The target is ribose 5-phosphate isomerase B from Bacillota.

Target sequence: MKIALACDHAGFHLKEQLKQYLLDLGHKVEDVGTFSTESCHYPLFSAKAANLVKDGVAQLGIIICATGEGVAIAANKIKGVRAGVGYNNEVARLMREHNDANVITFGALSTTFEEAKERVNIFLNAEFQGGRHALRVQMSKDVEK

Starting minibinder sequence: GIGEGEEEEERRERLKKVYAAYNKFQKRMAEYRKGKITKEEAEKEFRELLKVLKKYATEESMRSLLELAMYYFQ

Structure prediction before any mutation:
């Protein structure tokens, strides 16, 4: 599948490692940056990746900053994007299964590459369960203008 | 010129060593935060990371990875 990938400077090294992991698995990656460790503004890159997901260019997105919170906040401003912070394995699964999340975020300060790799694998392989969850997802979409 | 592909391969090889050392360091710091290793053991792991960074990392990567690493000791 095609995956949108973004980070700010704090997430750069984790993003590069995840990028190579995804490519080794045979996924296509649309990496929108940043592309160095030079200080930058996470909302720009978060929005770029989120728009690729919104527009159907990428099926899912992965976005990394220092804590994962800022990029999730910014991504959720893009209509049609549902971003969750992947702070453990259970939420990486449930955000897909229950919330139909299409973007997962990580904090580089709190997430090792091994942890992120495991959660990415869980996120990519979990499927939305529908049922009672579909109503709540639709209600969340209806809150957007 | 000649060896452009080899230069890129060497750069990738060095980066693999840098990331492997940093990932090991992060794993050990997770153990430190859980009380599974002592502060002295954690500091030893930091010194081992430094050896690898000095040997293989670019100046930019070393600086950025050290900034992330120091977070665990604040």
């Amino acid at each position: 599948m095609k995956i949108a990938l973004a980070c700010d400077h704090a997430g750069f090294h984790l993003k590069e490692q995840l990028k190579q992991y995804l490519l080794d698995l045979g996924h296509k990656v649309e990496d929108v940056g940043t592309f160095s460790t030079e200080s930058c503004h996470y909302p720009l890159f978060s929005a770029k990746a989120a728009n690729l997901v919104k527009d159907g260019v990428a099926q899912l997105g992965i976005i990394i900053c220092a804590t994962g919170e800022g990029v999730a906040i910014a991504a959720n401003k893009i209509k049609g994007v549902r971003a969750g912070v992947g702070y453990n394995n259970e939420v990486a699964r449930l955000m897909r299964e229950h919330n139909d999340a299409n973007v997962i975020t990580f904090g580089a300060l709190s997430t090792t590459f091994e942890e992120a790799k495991e959660r990415v694998n869980i996120f990519l392989n979990a499927e939305f369960q529908g049922g009672r969850h579909a109503l709540r997802v639709q209600m969340s979409k209806d809150v957007e203008k | 010129g000649i060896g452009e592909g080899e230069e890129e391969e060497e750069r990738r090889e060095r980066l693999k060593k840098v990331y492997a050392a940093y990932n090991k360091f992060q794993k050990r710091m997770a153990e430190y935060r859980k009380g599974k290793i002592t502060k002295e053991e954690a500091e030893k792991e930091f010194r081992e990371l430094l050896k690898v960074l000095k040997k293989y990392a670019t100046e930019e990567s070393m600086r950025s990875l050290l900034e992330l690493a120091m977070y665990y000791f604040q």

All structures and outcomes here are computed predictions, with no measurement of affinity behind them.

## Candidate 1: G3E

With G3E, the binder ranks about level with the starting design, which remains the current lead. Position 3 lies at the beginning of the binder's first helix, where neither glycine nor glutamate keeps a steady contact with the target. Elsewhere, binder Y72 gains a hydrogen bond to the backbone of target L109, while binder N23 loses its packing against target F113.

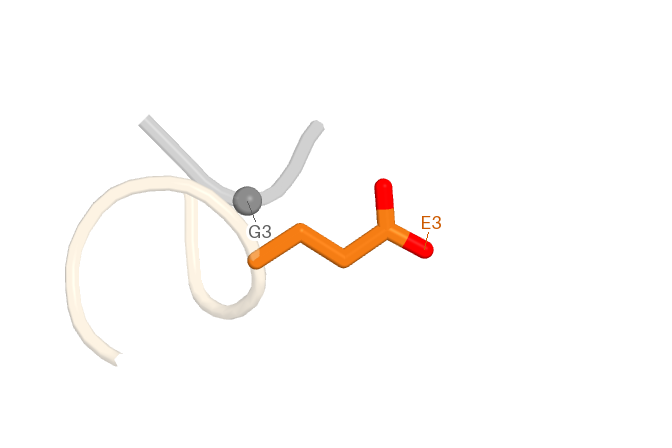
G3E is shown with the old side chain in gray and the new one in orange; target residues, blue in the close-ups, are too distant to appear here. Dashes in these pictures mark polar contacts in a single prediction; some don't hold up in repeat predictions, and the text doesn't count them.

## Candidate 2: L65V

L65V ranks far lower than the current lead and is dropped. The leucine, in the binder's third helix, rests against target H13, whereas the valine variant cannot be placed on the target with confidence. Valine is also hydrophobic, but it is shorter and branches next to the backbone, so it may fail to reach the histidine ring in the same way.

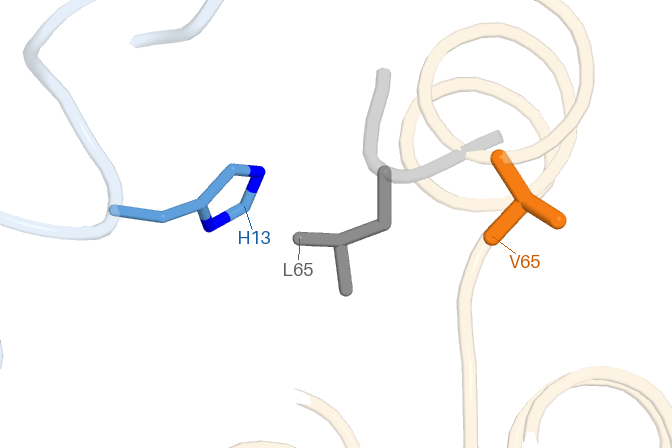
L65V is shown beside target H13, with the variant laid onto the earlier design's pose.

## Candidate 3: L68T

The change L68T lowers the rank and is not kept. Binder L68, also in the third helix, only grazes target A10, H13 and L109, and with threonine there is no reliable model of the complex. Such light contacts explain little. One possible cost is that threonine, with its branched beta carbon, suits a helix less well than leucine does.

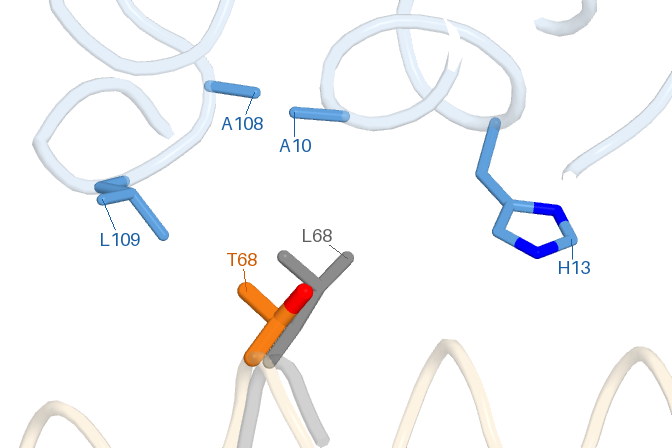
L68T is shown with target A10, H13, A108 and L109.

## Candidate 4: L68E

L68E leaves the rank about where it was, so the starting design stays the current lead. Glutamate brushes target A10 and H13 much as leucine does, though it no longer touches L109. Binder K27 gains packing against target E114, and binder E60 loses its hydrogen bond to the backbone of target T37. Position 68 apparently need not be hydrophobic, and glutamate's ease in a helix may be why it is tolerated.

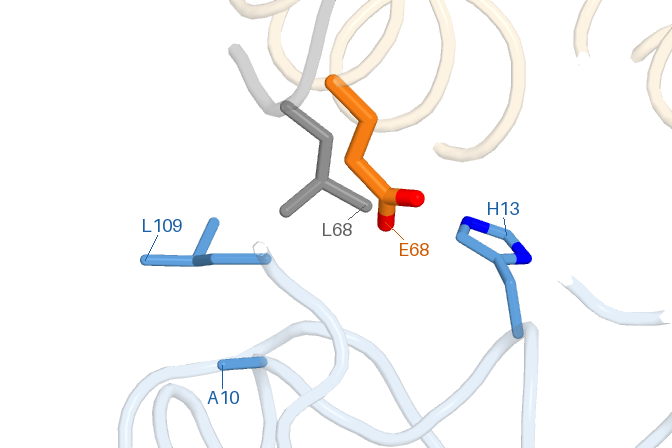
L68E is shown with target A10, H13 and L109.

## Candidate 5: S61E

S61E ranks far higher and becomes the current lead. Both serine and glutamate at this third-helix position make only glancing contact with target H13, so the contacts do not account for the gain. Glutamate may stabilize the helix or offer a favorable electrostatic setting for the histidine, but both ideas are inferences.

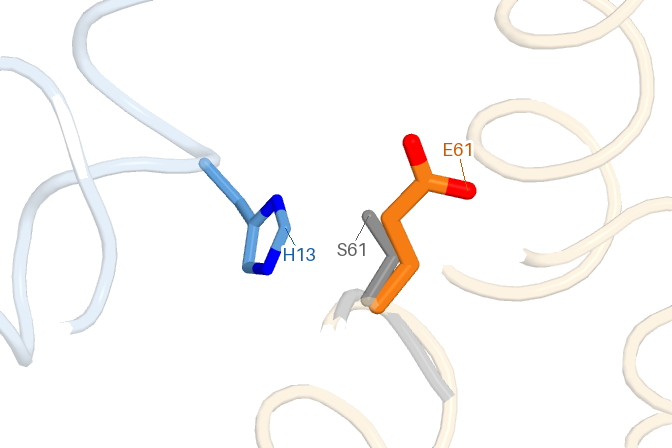
S61E is shown beside target H13.

## Candidate 6: Y19F

Made on the current lead, which now carries S61E, Y19F ranks far lower. Binder Y19, in the first helix, forms a hydrogen bond to target H13 and lies against both H13 and Q17. With phenylalanine, the binder's placement becomes uncertain. Because the change keeps the ring and removes only the hydroxyl, it suggests that the hydrogen bond is an important anchor. Tyrosine stays.

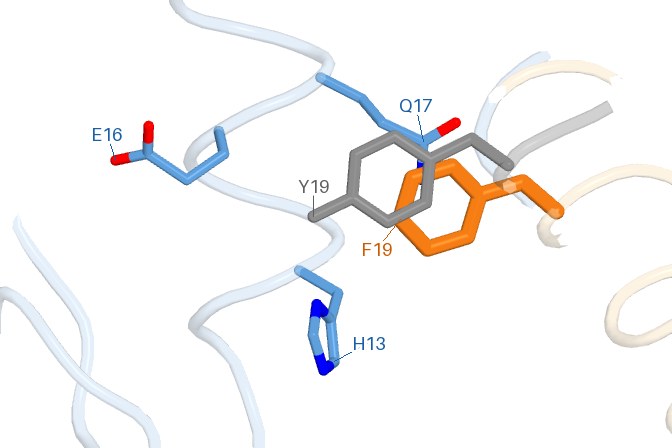
Y19F is shown with target H13, E16 and Q17.

## Candidate 7: N23Y

The candidate carrying N23Y ranks far lower and is set aside. Binder N23, one helical turn from Y19, hydrogen-bonds to target Q17 and sits against target F113. No dependable arrangement of the complex emerges with tyrosine. Although an aromatic ring can pair well with phenylalanine, this one is probably too large to fit while preserving the bond to Q17.

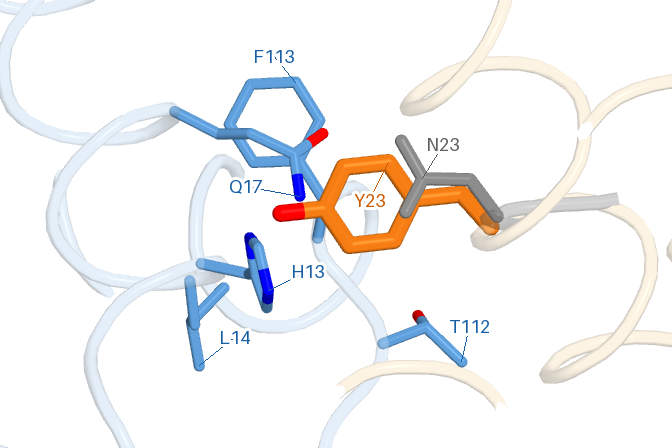
N23Y, laid onto the earlier design's pose, is shown with target H13, L14, Q17, T112 and F113.

## Candidate 8: N23E

N23E ranks lower than the current lead, so asparagine is retained. Glutamate still meets target F113, but it loses the hydrogen bond to target Q17 and brings a negative charge close to target E114. Binder Y19 gains packing against target E16, and binder Q26 gains a hydrogen bond to the backbone of target F113. The lost bond and the charge repulsion plausibly outweigh these additions.

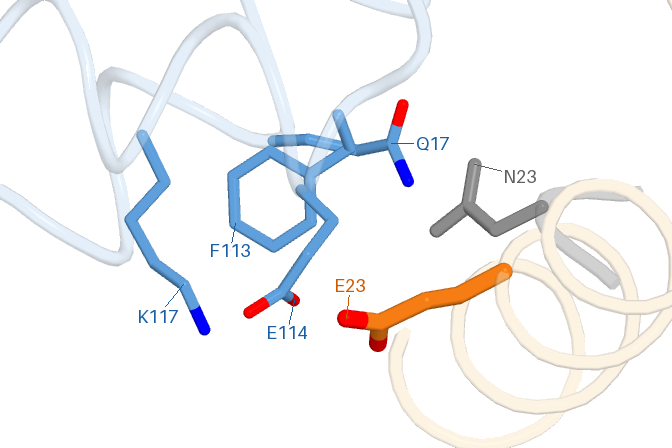
N23E is shown with target Q17, F113, E114 and K117.

## Candidate 9: L65Q

With L65Q the design ranks far lower, and the current lead stands. Leucine's packing against target H13 gives way to a complex that cannot be modelled confidently. Glutamine has enough length to reach the ring, but its polar amide is likely a poor substitute for leucine's hydrocarbon tip.

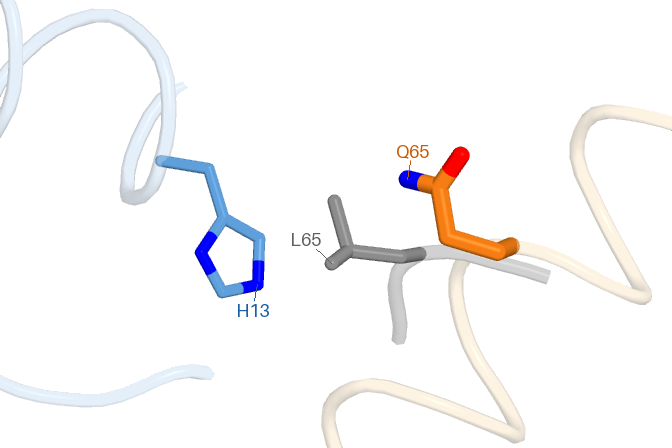
L65Q is shown near target H13, with the variant superimposed on the earlier design's pose.

## Candidate 10: L65E

L65E also ranks far lower and is discarded. Where leucine leans on target H13, glutamate leaves the binder without a well-defined position. A carboxylate is costly to shield from water, which may matter at a packing site. The same residue type that helps at binder position 61 is thus harmful just one turn along the helix.

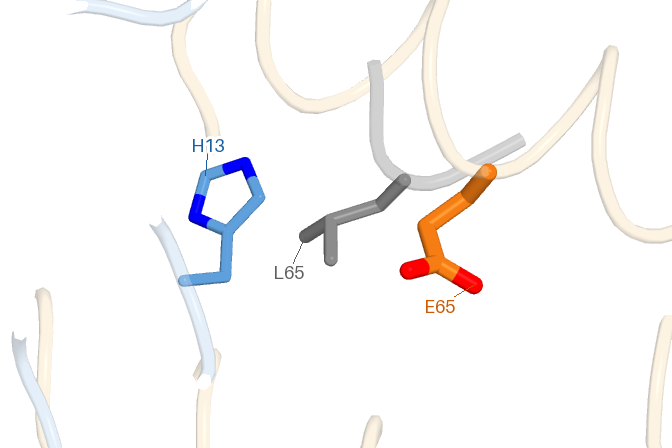
L65E, placed on the earlier design's pose, is shown with target H13.

## Candidate 11: L68F

The change L68F sends the rank far lower and is not carried forward. Leucine only skims target A10, H13 and L109, while phenylalanine packs against A10 and L109. The added contact does not explain the drop. The rigid ring may be too bulky to let the neighboring binder residues settle, a reminder that more packing need not make a better design.

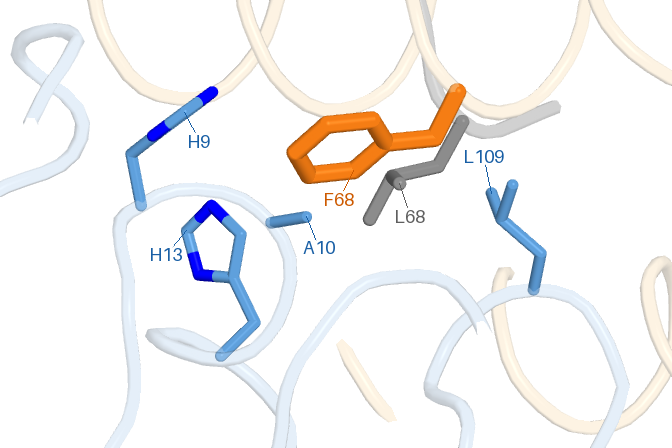
L68F is shown with target H9, A10, H13 and L109.

## Candidate 12: L65N

Against the current lead, L65N ranks far lower, and leucine is kept. The original side chain contacts target H13, but the asparagine variant has no trustworthy placement. Asparagine branches at the same carbon as leucine and has a roughly similar outline, so the result suggests that nonpolar character matters here as well as shape.

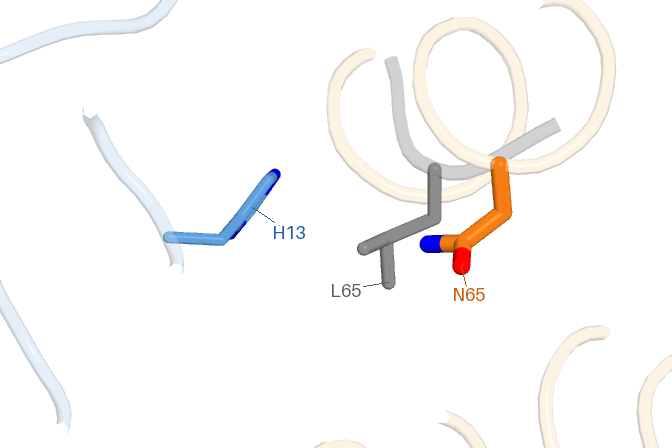
L65N is shown next to target H13, using the earlier design's pose for the variant.

## Candidate 13: E61N

E61N ranks far lower, so the current lead keeps its glutamate. Binder E61 scarcely touches target H13, yet replacing it leaves the modelled complex uncertain. Asparagine and the original serine are both shorter than glutamate, uncharged and less favorable within a helix. Any of these properties could be responsible, and the contacts do not distinguish among them.

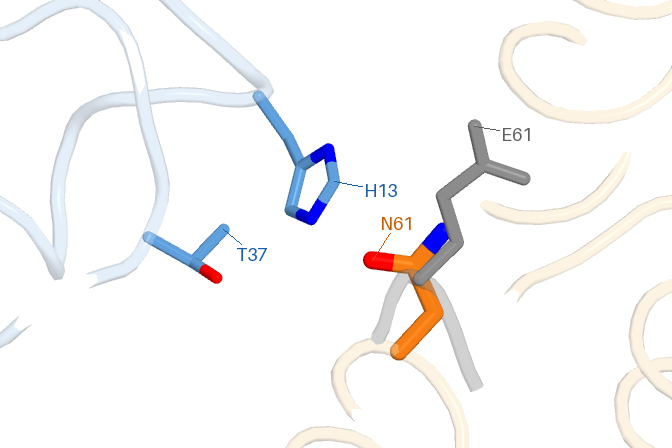
E61N, laid onto the earlier design's pose, is shown with target H13 and T37.

## Candidate 14: L65R

The L65R candidate ranks far lower and is dropped. With arginine in place of the leucine that lies against target H13, the prediction settles on no convincing pose. Positive, negative and neutral polar side chains have now all fared poorly here, which points to a need for hydrophobic packing more than to a problem with any one charge.

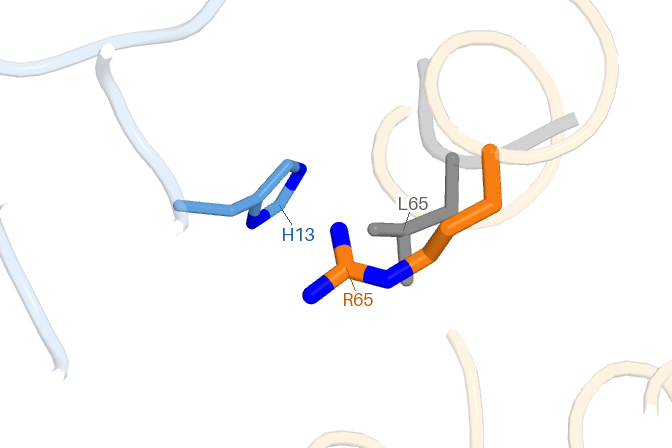
L65R is shown with target H13, the variant being overlaid on the earlier design's pose.

## Candidate 15: L65I

L65I ranks lower and does not replace the current lead. Isoleucine packs against target H13 as leucine does, consistent with a milder penalty than those of the polar residues or the smaller valine. Since isoleucine and leucine are isomers, the remaining difference probably comes from shape: branching beside the backbone may fit the ring, or the helix, less comfortably.

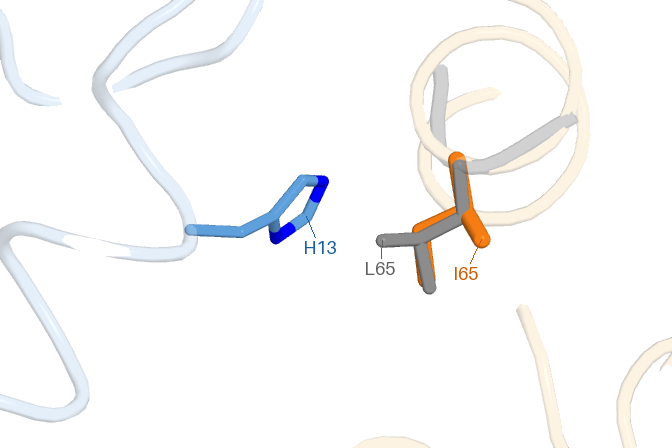
L65I is shown beside target H13.

## Candidate 16: Q26I

Introducing Q26I lowers the rank, and glutamine stays. In the current lead, this first-helix residue hydrogen-bonds to the backbone of target T111 and rests on target T112. Isoleucine's side chain cannot form that bond and hardly reaches T112. The binder also shifts: its R11 forms a salt bridge with target E16, and its K16 and Y19 pack against target Q20 and E16, respectively. These contacts apparently do not make up for the glutamine's hold on the loop.

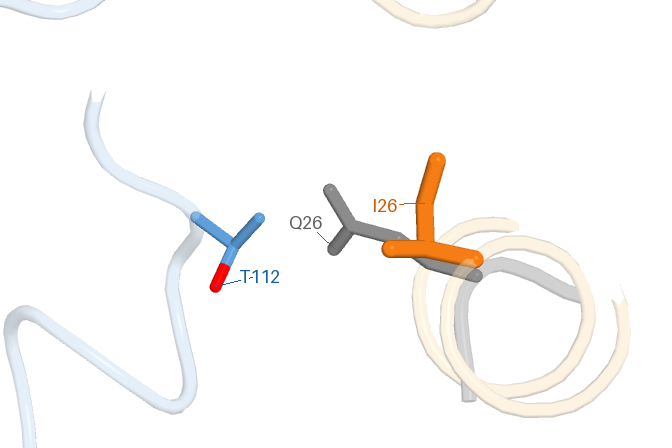
Q26I is shown with target T112, with the old binder laid onto the new pose.

## Candidate 17: S64T

S64T ranks far lower and is set aside. Binder S64, in the third helix, hydrogen-bonds to target H13 and fits against target T37. Threonine retains a hydroxyl, yet the variant cannot be positioned reliably. Its extra methyl group may crowd this spot or turn the hydroxyl away from the histidine.

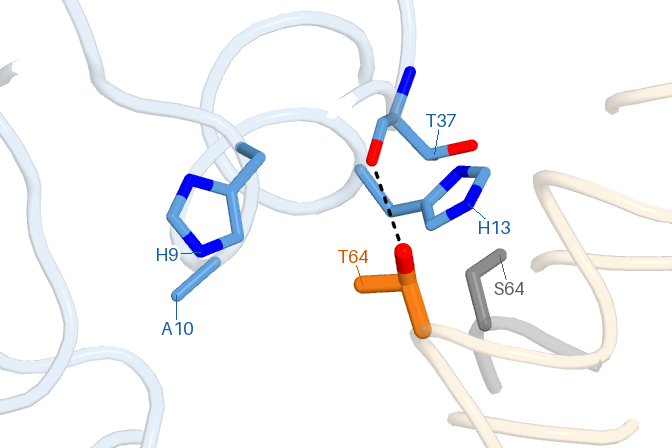
S64T is shown with target H9, A10, H13 and T37.

## Candidate 18: A30L

With A30L the design ranks far higher, and the current lead becomes S61E+A30L. Alanine at this first-helix position has no lasting contact with the target, whereas leucine reaches target S110 and packs against it. Binder N23 loses its packing against target F113 at the same time. The longer nonpolar side chain probably helps by extending the interface along the loop that binder Q26 already engages.

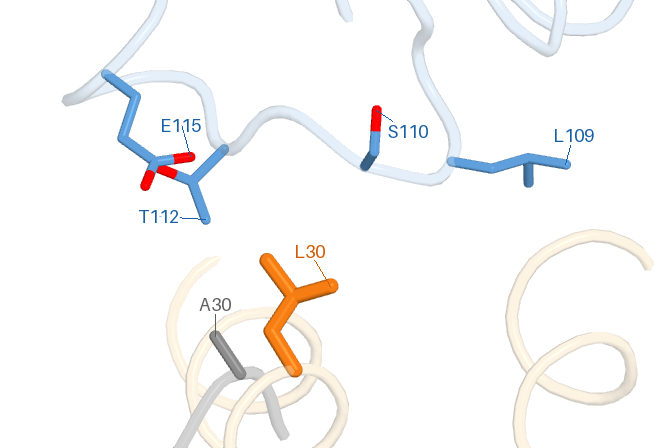
A30L is shown with target L109, S110, T112 and E115.

## Candidate 19: Q26S

Q26S ranks far lower than the current lead and is not kept. With L30 present, binder Q26 hydrogen-bonds to the backbone of target A108 and lies against target T112. Serine keeps only a faint contact with T112 and is presumably too short to make the bond. Across the interface, binder E60 loses both its packing against target T37 and its hydrogen bond to that residue's backbone, suggesting that Q26 helps seat the whole binder.

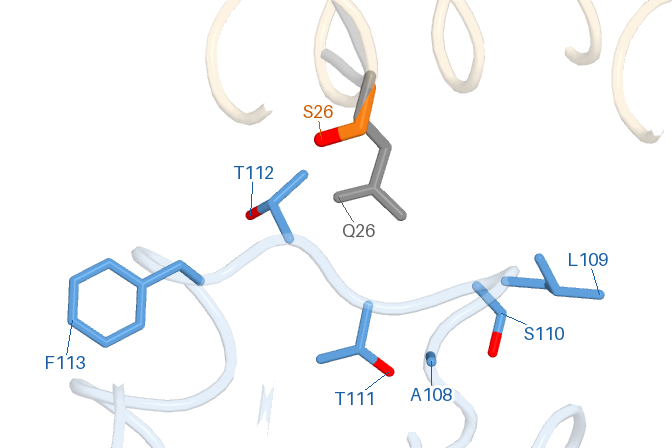
Q26S is shown with target A108, L109, S110, T111, T112 and F113.

## The best design and what the target favors

The best design overall is S61E+A30L, from candidate 18. It ranks far higher than the starting design, and its interface is predicted with confidence.

Final sequence: GIGEGEEEEERRERLKKVYAAYNKFQKRMLEYRKGKITKEEAEKEFRELLKVLKKYATEEEMRSLLELAMYYFQ

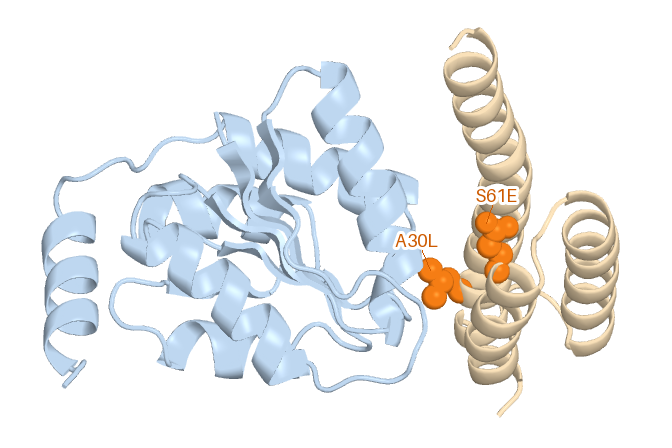
The final complex is shown with the target in pale blue, the binder in pale orange and the side chains changed by S61E+A30L as orange spheres.

The predictions favor a binder that surrounds target H13 with closely fitted side chains. These are a tyrosine at position 19 and a small serine at 64 for hydrogen bonding, and a leucine at 65 for nonpolar packing. Even the conservative changes Y19F, S64T and L65I rank lower. Nearby, asparagine is preferred at binder position 23, where it bonds to target Q17, and glutamate at 61, although its contacts do not reveal why.

Along the target loop from A108 to T112, the predictions favor glutamine at binder position 26, long and polar enough to bond to the backbone, and leucine at 30 to cover target S110. In the final model, binder E60 also holds target T37, binder L68 rests against target A10, and binder Y71 and Y72 engage target L109 through packing and a backbone hydrogen bond, respectively. Positions 60, 71 and 72 are not varied, so their preferences remain untested.

The changes to avoid, on these predictions, are polar, charged or beta-branched residues at binder position 65, a bulky or acidic residue at 23, serine or asparagine at 61, and side chains at 26 that cannot bond to the loop backbone. Position 68 tolerates glutamate in the starting design, but threonine and phenylalanine are both disfavored there.